# Mutational analysis of a nanobody against a Labrys STAS/SEC14 domain-containing protein

The target is a STAS/SEC14 domain-containing protein from Labrys.

Target sequence: MVELHKHGALLTLRYLPPYGDRDERAYLDALIEIGRNESAFALLAVFAGGGGLSPAGEREQALWFKATRERFERHCRALAIVRPDANPRMIETFQRLWSMPLTATSDEQAARRFITQHMETA

Starting nanobody, numbered sequentially: EVQLVESGGGVVQPGGSLRLSCAASGFILSYGVSYWYRQAAGIERELIATIFYDGGTTYVDSVKGRFTISRDNSENTMYLQMNSLRAEDTGLYYCARVPIGFNWFLYWGQGTLVTVSS

All structures and outcomes here are computed predictions, and none rests on measurement.

## Trial 1: Positions 99 and 101

The variant with P to V at position 99 and G to L at position 101, both in CDR3, is predicted to bind less avidly than the starting design, which remains the parent sequence. V99 keeps proline's contact with target E58. Where G101 only grazes the target, L101 presses against its Q61, W64, F65 and W98 and forms a backbone hydrogen bond to W98. These added contacts do not explain the decline.

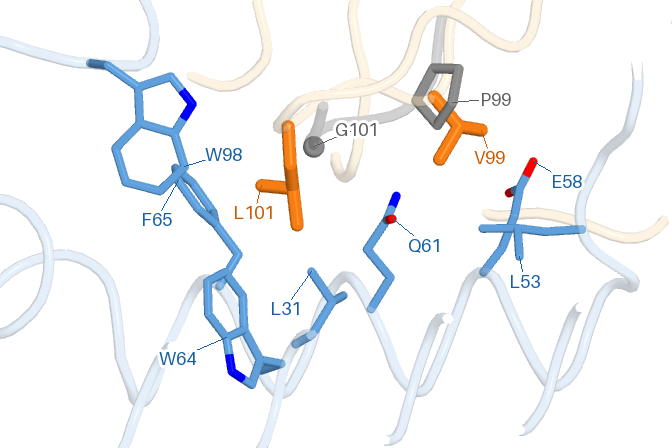
Mutations at binder positions 99 and 101 near target E58, Q61 and W98, with old side chains gray, new ones orange and target residues blue. These views use one predicted model apiece and draw its polar contacts as dashes; the text follows the consensus of the predictions, so the two can differ.

## Trial 2: Position 31

Judged against the parent sequence, Y to F at position 31 in CDR1 gives a predicted hold neither firmer nor looser, and is not kept. The ring still meets target R59 and A62 but loses K66, suggesting that the hydroxyl contributes little.

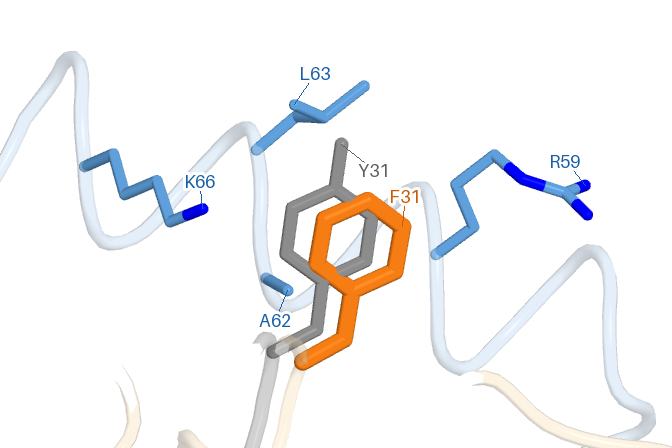
Y to F at binder position 31, beside target R59, A62 and K66.

## Trial 3: Positions 52 and 97

With F to D at position 52 in CDR2 and R to E at position 97 in CDR3, the binder is expected to hold the target less firmly, and both are discarded. D52 adds a salt bridge to the existing contact with target R96, while E97 forfeits the bridge to target E58. The charge reversal is a plausible cost, although neither mutation is isolated.

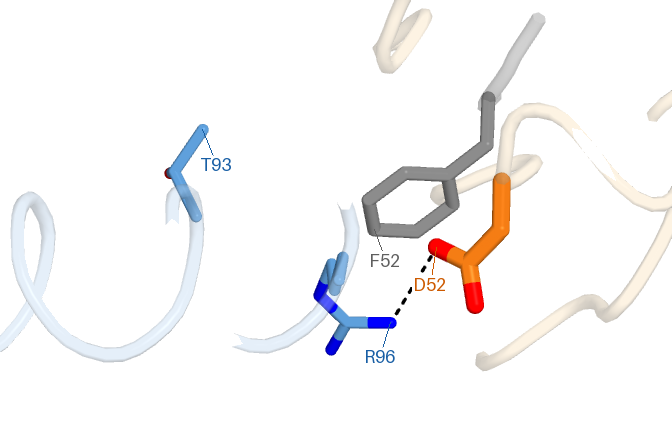
F to D at binder position 52, beside target T93 and R96.

## Trial 4: Position 52

Predicted affinity after F to E at position 52 stands below that of the parent sequence, which is retained. Glutamate lies against target R96 as the ring does, without forming a salt bridge, and binder V33 loses target T93. An aromatic face may suit this arginine better than an acid does.

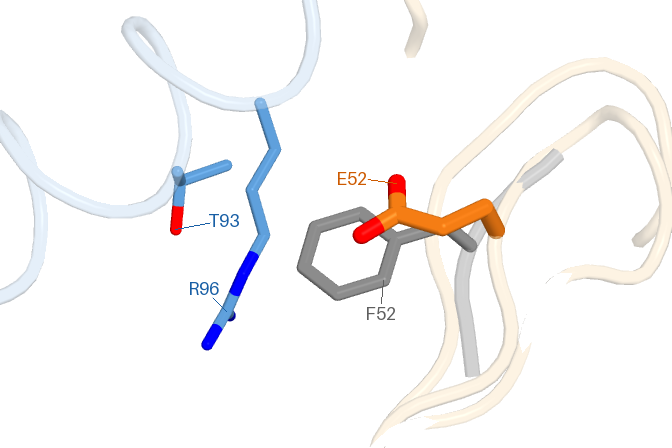
F to E at binder position 52, beside target T93 and R96.

## Trial 5: Position 100

The variant with I to L at position 100 in CDR3 is predicted to bind more avidly, and becomes the parent sequence. L100 preserves the backbone hydrogen bond to target Q61 and the contact with F65, and also reaches target A62 and L97. Branching farther from the backbone probably fits this nonpolar helical surface better.

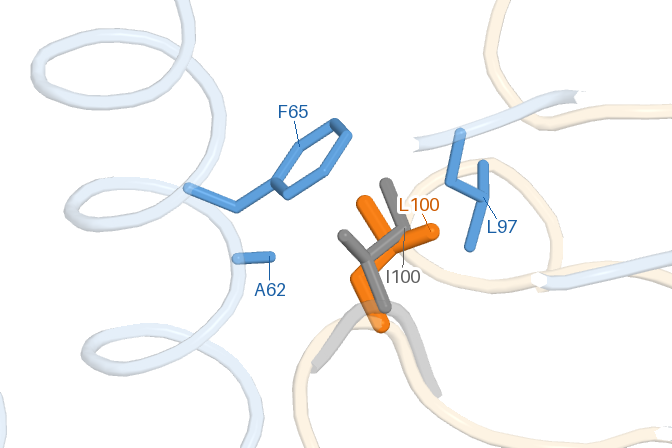
I to L at binder position 100, among target A62, F65 and L97.

## Trial 6: Position 31

Compared with the parent sequence, Y to D at position 31 gives a firmer modelled hold and is carried forward. Tyrosine rests on target R59 and A62, whereas aspartate keeps A62 and forms salt bridges with both R59 and K66. Charge complementarity is the likely benefit. Binder I28 also gains contact with target R59, while the binder's S30 backbone and Y37 gain hydrogen bonds to target K66 and R89, respectively.

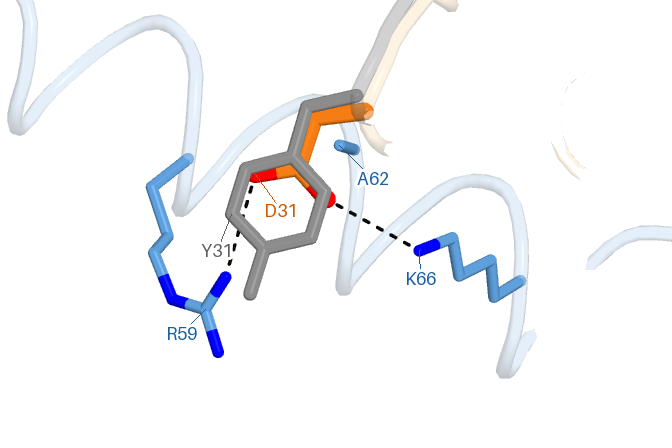
Y to D at binder position 31, beside target R59, A62 and K66.

## Trial 7: Positions 52 and 102

With F to Y at position 52 and F to I at position 102 in CDR3, the binder is predicted to hold the target more firmly, and both enter the parent sequence. Y52 adds target T93 to its contacts with R96 and L97. In the target's hydrophobic pocket, I102 keeps L31, F47 and W98, gains I81, and gives up L43, W64, F72 and L79. The smaller side chain may sit more comfortably, but neither mutation can take the credit alone.

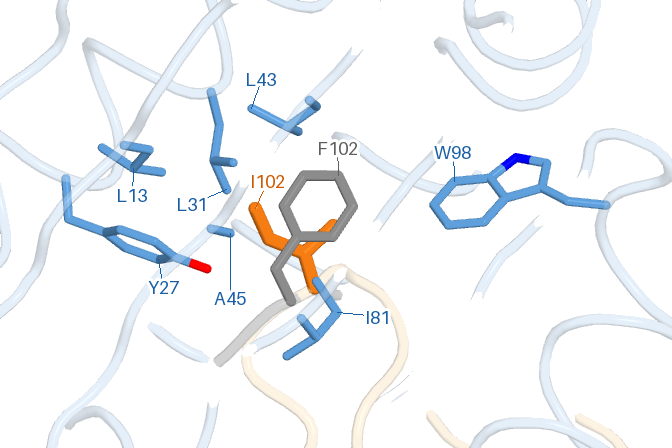
F to I at binder position 102, among target L31, I81 and W98.

## Trial 8: Position 105

Computed affinity after F to H at position 105 in CDR3 stands level with that of the parent sequence, so phenylalanine stays. Packing against target G50, G51 and R83 gives way to hydrogen bonds with the G50 backbone and R83, apparently an even exchange.

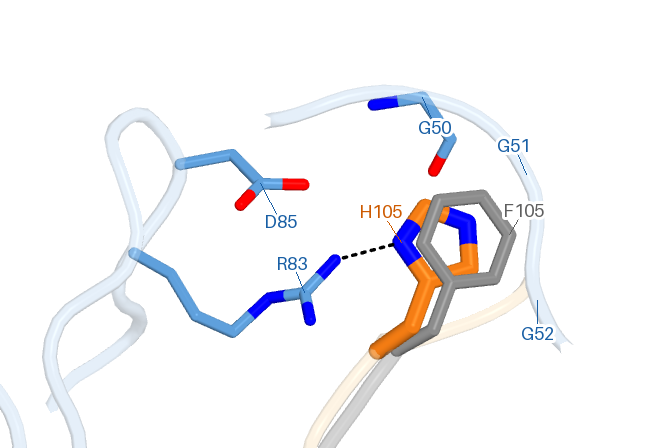
F to H at binder position 105, near target G50, G51 and R83.

## Trial 9: Position 101

The variant with G to V at position 101 is expected to bind less avidly than the parent sequence and is dropped. Valine replaces glycine's glancing contacts with packing against target L31, Q61, W64 and F65 and a backbone hydrogen bond to W98. However, binder Y35 and V98 lose target M90, and binder Y52 loses target L97. A side chain here may strain the loop or shift its seating.

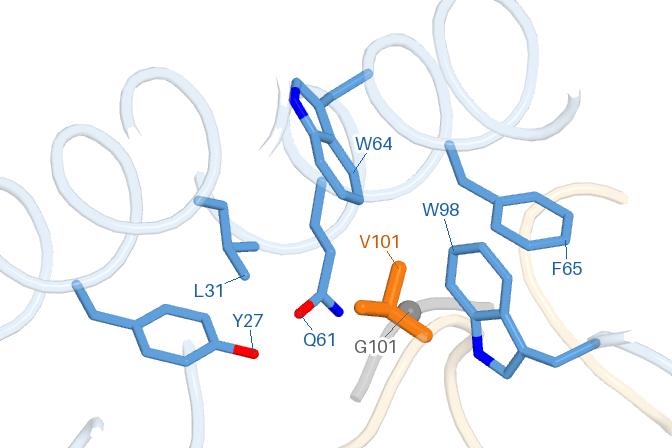
G to V at binder position 101, among target Q61, W64, F65 and W98.

## Trial 10: Position 33

Judged against the parent sequence, V to E at position 33 in CDR1 gives a far looser predicted hold and is rejected. The side chain trades target T93 for L97, and binder Y35 loses target R89 and M90. Stripping water from a carboxylate beside a leucine, with no compensating salt bridge, could account for the large penalty.

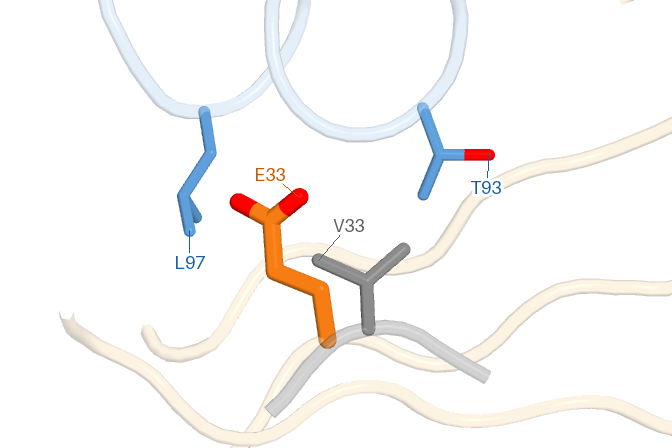
V to E at binder position 33, beside target T93 and L97.

## Trial 11: Positions 28 and 101

With I to T at position 28 in CDR1 and G to S at position 101, the modelled binder holds the target less firmly, and neither is kept. T28 loses isoleucine's contact with target R59. S101 touches target Q61 and hydrogen-bonds through its backbone to target W98. Either mutation could be responsible, though the result again fits a preference for glycine.

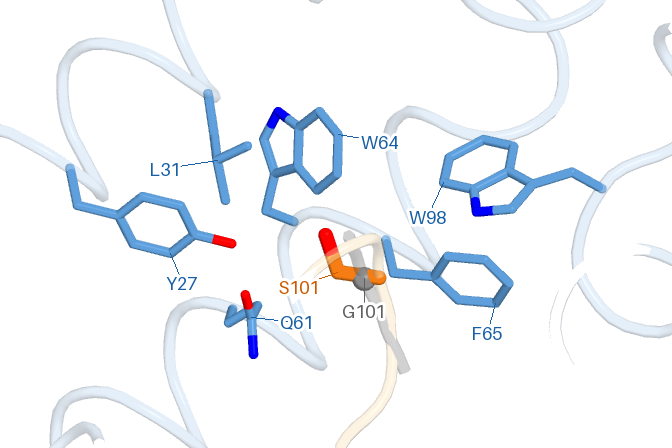
G to S at binder position 101, near target Q61 and W98.

## Trial 12: Positions 100 and 103

Predicted affinity after L to T at position 100 and N to D at position 103, both in CDR3, falls below that of the parent sequence, which stays. T100 touches target F65 and L97 but loses A62, K66 and the backbone hydrogen bond to Q61. D103 still engages target F47 and Q61 but loses hydrogen bonds to Y27 and R83. Both sets of losses may contribute.

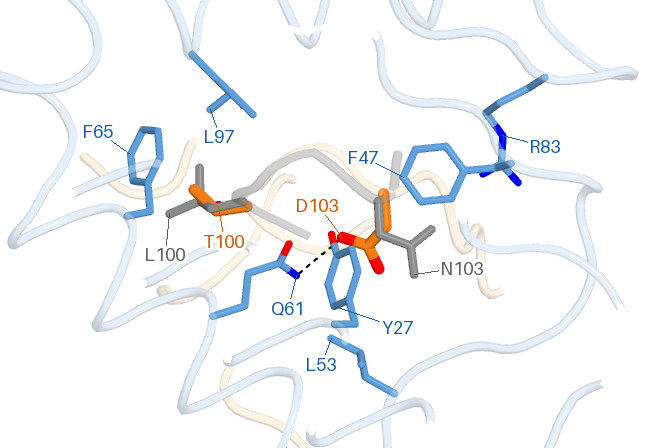
Mutations at binder positions 100 and 103, near target Y27, Q61, F65 and R83.

## Trial 13: Positions 52 and 53

The variant with Y to N at position 52 and Y to F at position 53, both in CDR2, is predicted to bind less avidly and is set aside. N52 exchanges ring contacts with target T93, R96 and L97 for a hydrogen bond to the R96 backbone. F53 still touches target R69 but lacks the hydroxyl that bonds to it. The two effects cannot be separated.

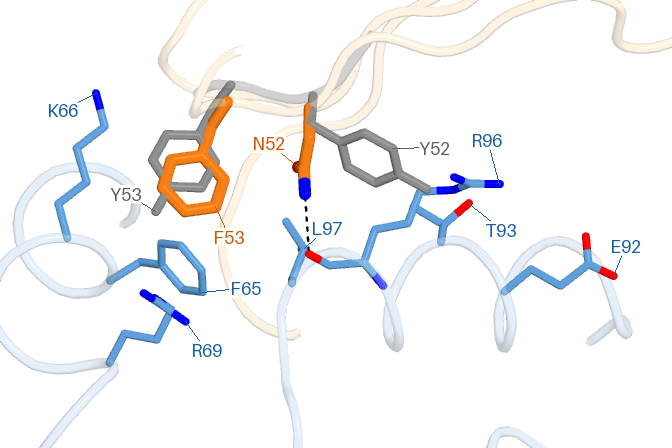
Mutations at binder positions 52 and 53, near target R69, R96 and L97.

## Trial 14: Position 103

Relative to the parent sequence, N to K at position 103 leaves the computed hold about the same and is not adopted. Lysine keeps the backbone hydrogen bonds to target Y27 and Q61, reaches Y15 and L53, and bonds to the target's G51 backbone in place of R83. The preserved backbone bonds may explain this tolerance.

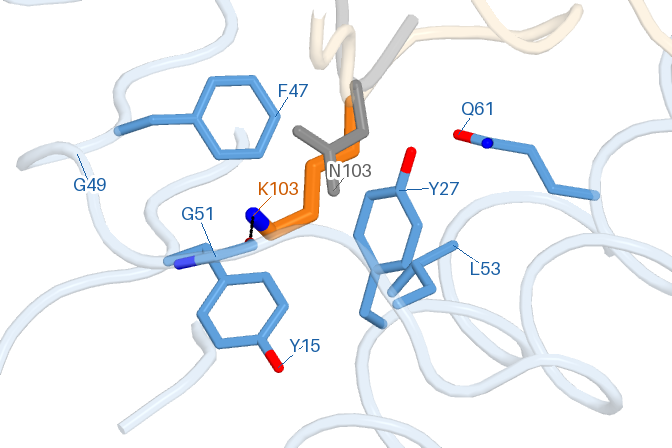
N to K at binder position 103, among target Y15, Y27, G51 and Q61.

## Trial 15: Positions 27 and 100

With F to W at position 27 in CDR1 and L to K at position 100, the binder is expected to hold the target far less firmly, and both are rejected. In the parent sequence, F27 only brushes target E58, while L100 lies against target A62, F65 and K66. The variant cannot be placed reliably on the target, so contacts offer no explanation. A positive charge on a largely nonpolar patch beside target K66 is one possible cause.

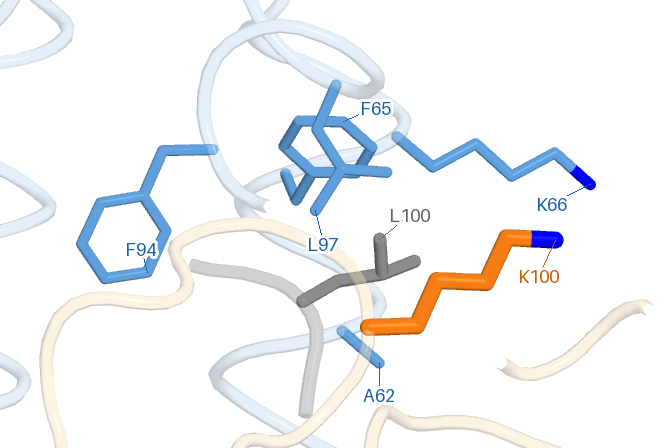
L to K at binder position 100, with target A62, F65 and K66.

## Trial 16: Positions 31 and 52

Predicted affinity after D to V at position 31 and Y to D at position 52 stands far below that of the parent sequence, which is retained. V31 touches target E58 but loses the salt bridges to R59 and K66. D52 makes no lasting contact, abandoning target T93, R96 and L97. Weakening two loops' anchors at once probably explains the size of the drop.

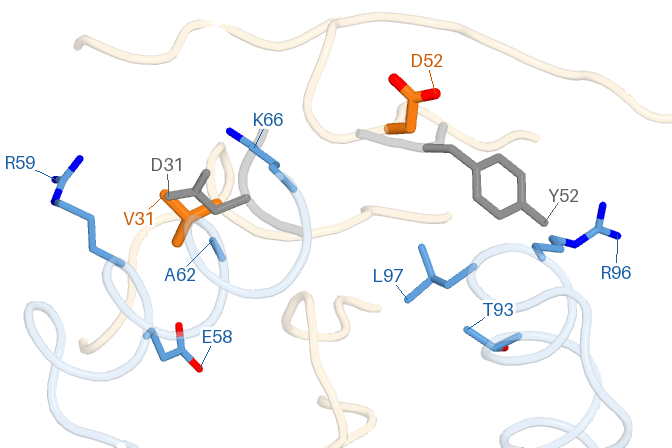
Mutations at binder positions 31 and 52, with target R59, K66, R96 and L97.

## The best design and what the target favors

The best design carries Y to D at position 31, F to Y at position 52, I to L at position 100 and F to I at position 102. It is predicted to bind far better than the starting nanobody, with a confidently modelled interface.

Final sequence: EVQLVESGGGVVQPGGSLRLSCAASGFILSDGVSYWYRQAAGIERELIATIYYDGGTTYVDSVKGRFTISRDNSENTMYLQMNSLRAEDTGLYYCARVPLGINWFLYWGQGTLVTVSS

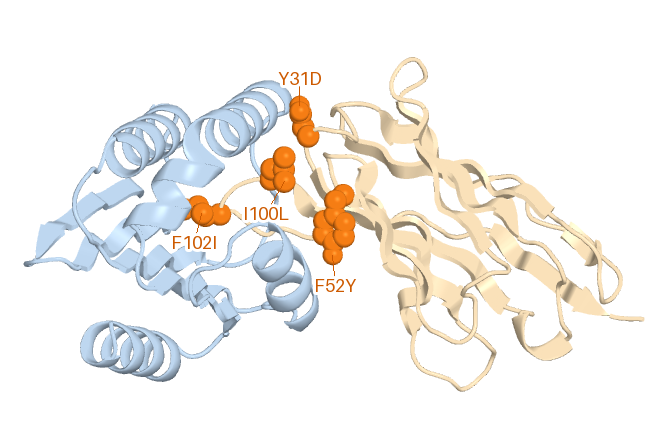
The final complex, with the target pale blue, the binder pale orange and the mutated side chains as orange spheres.

The predictions favor a hydrophobic CDR3 core: L100 against target A62 and F65, I102 in the pocket lined by target L31, F47, I81 and W98, and the unvaried W104 against target M90 and F94. Glycine is preferred at binder position 101, while 103 accepts asparagine or lysine and 105 accepts phenylalanine or histidine.

Around this core, they favor an acid at binder position 31 to pair with target R59 and K66, a small nonpolar residue at 33, and an aromatic ring at 52 against target R96. Binder Y53 and R97 appear worth keeping for their bonds to target R69 and E58, although neither is varied alone.

The predictions disfavor acids at binder positions 33 and 52, side chains at 101 even when they add contacts, and, on the evidence of paired mutations only, polar or charged residues at 100.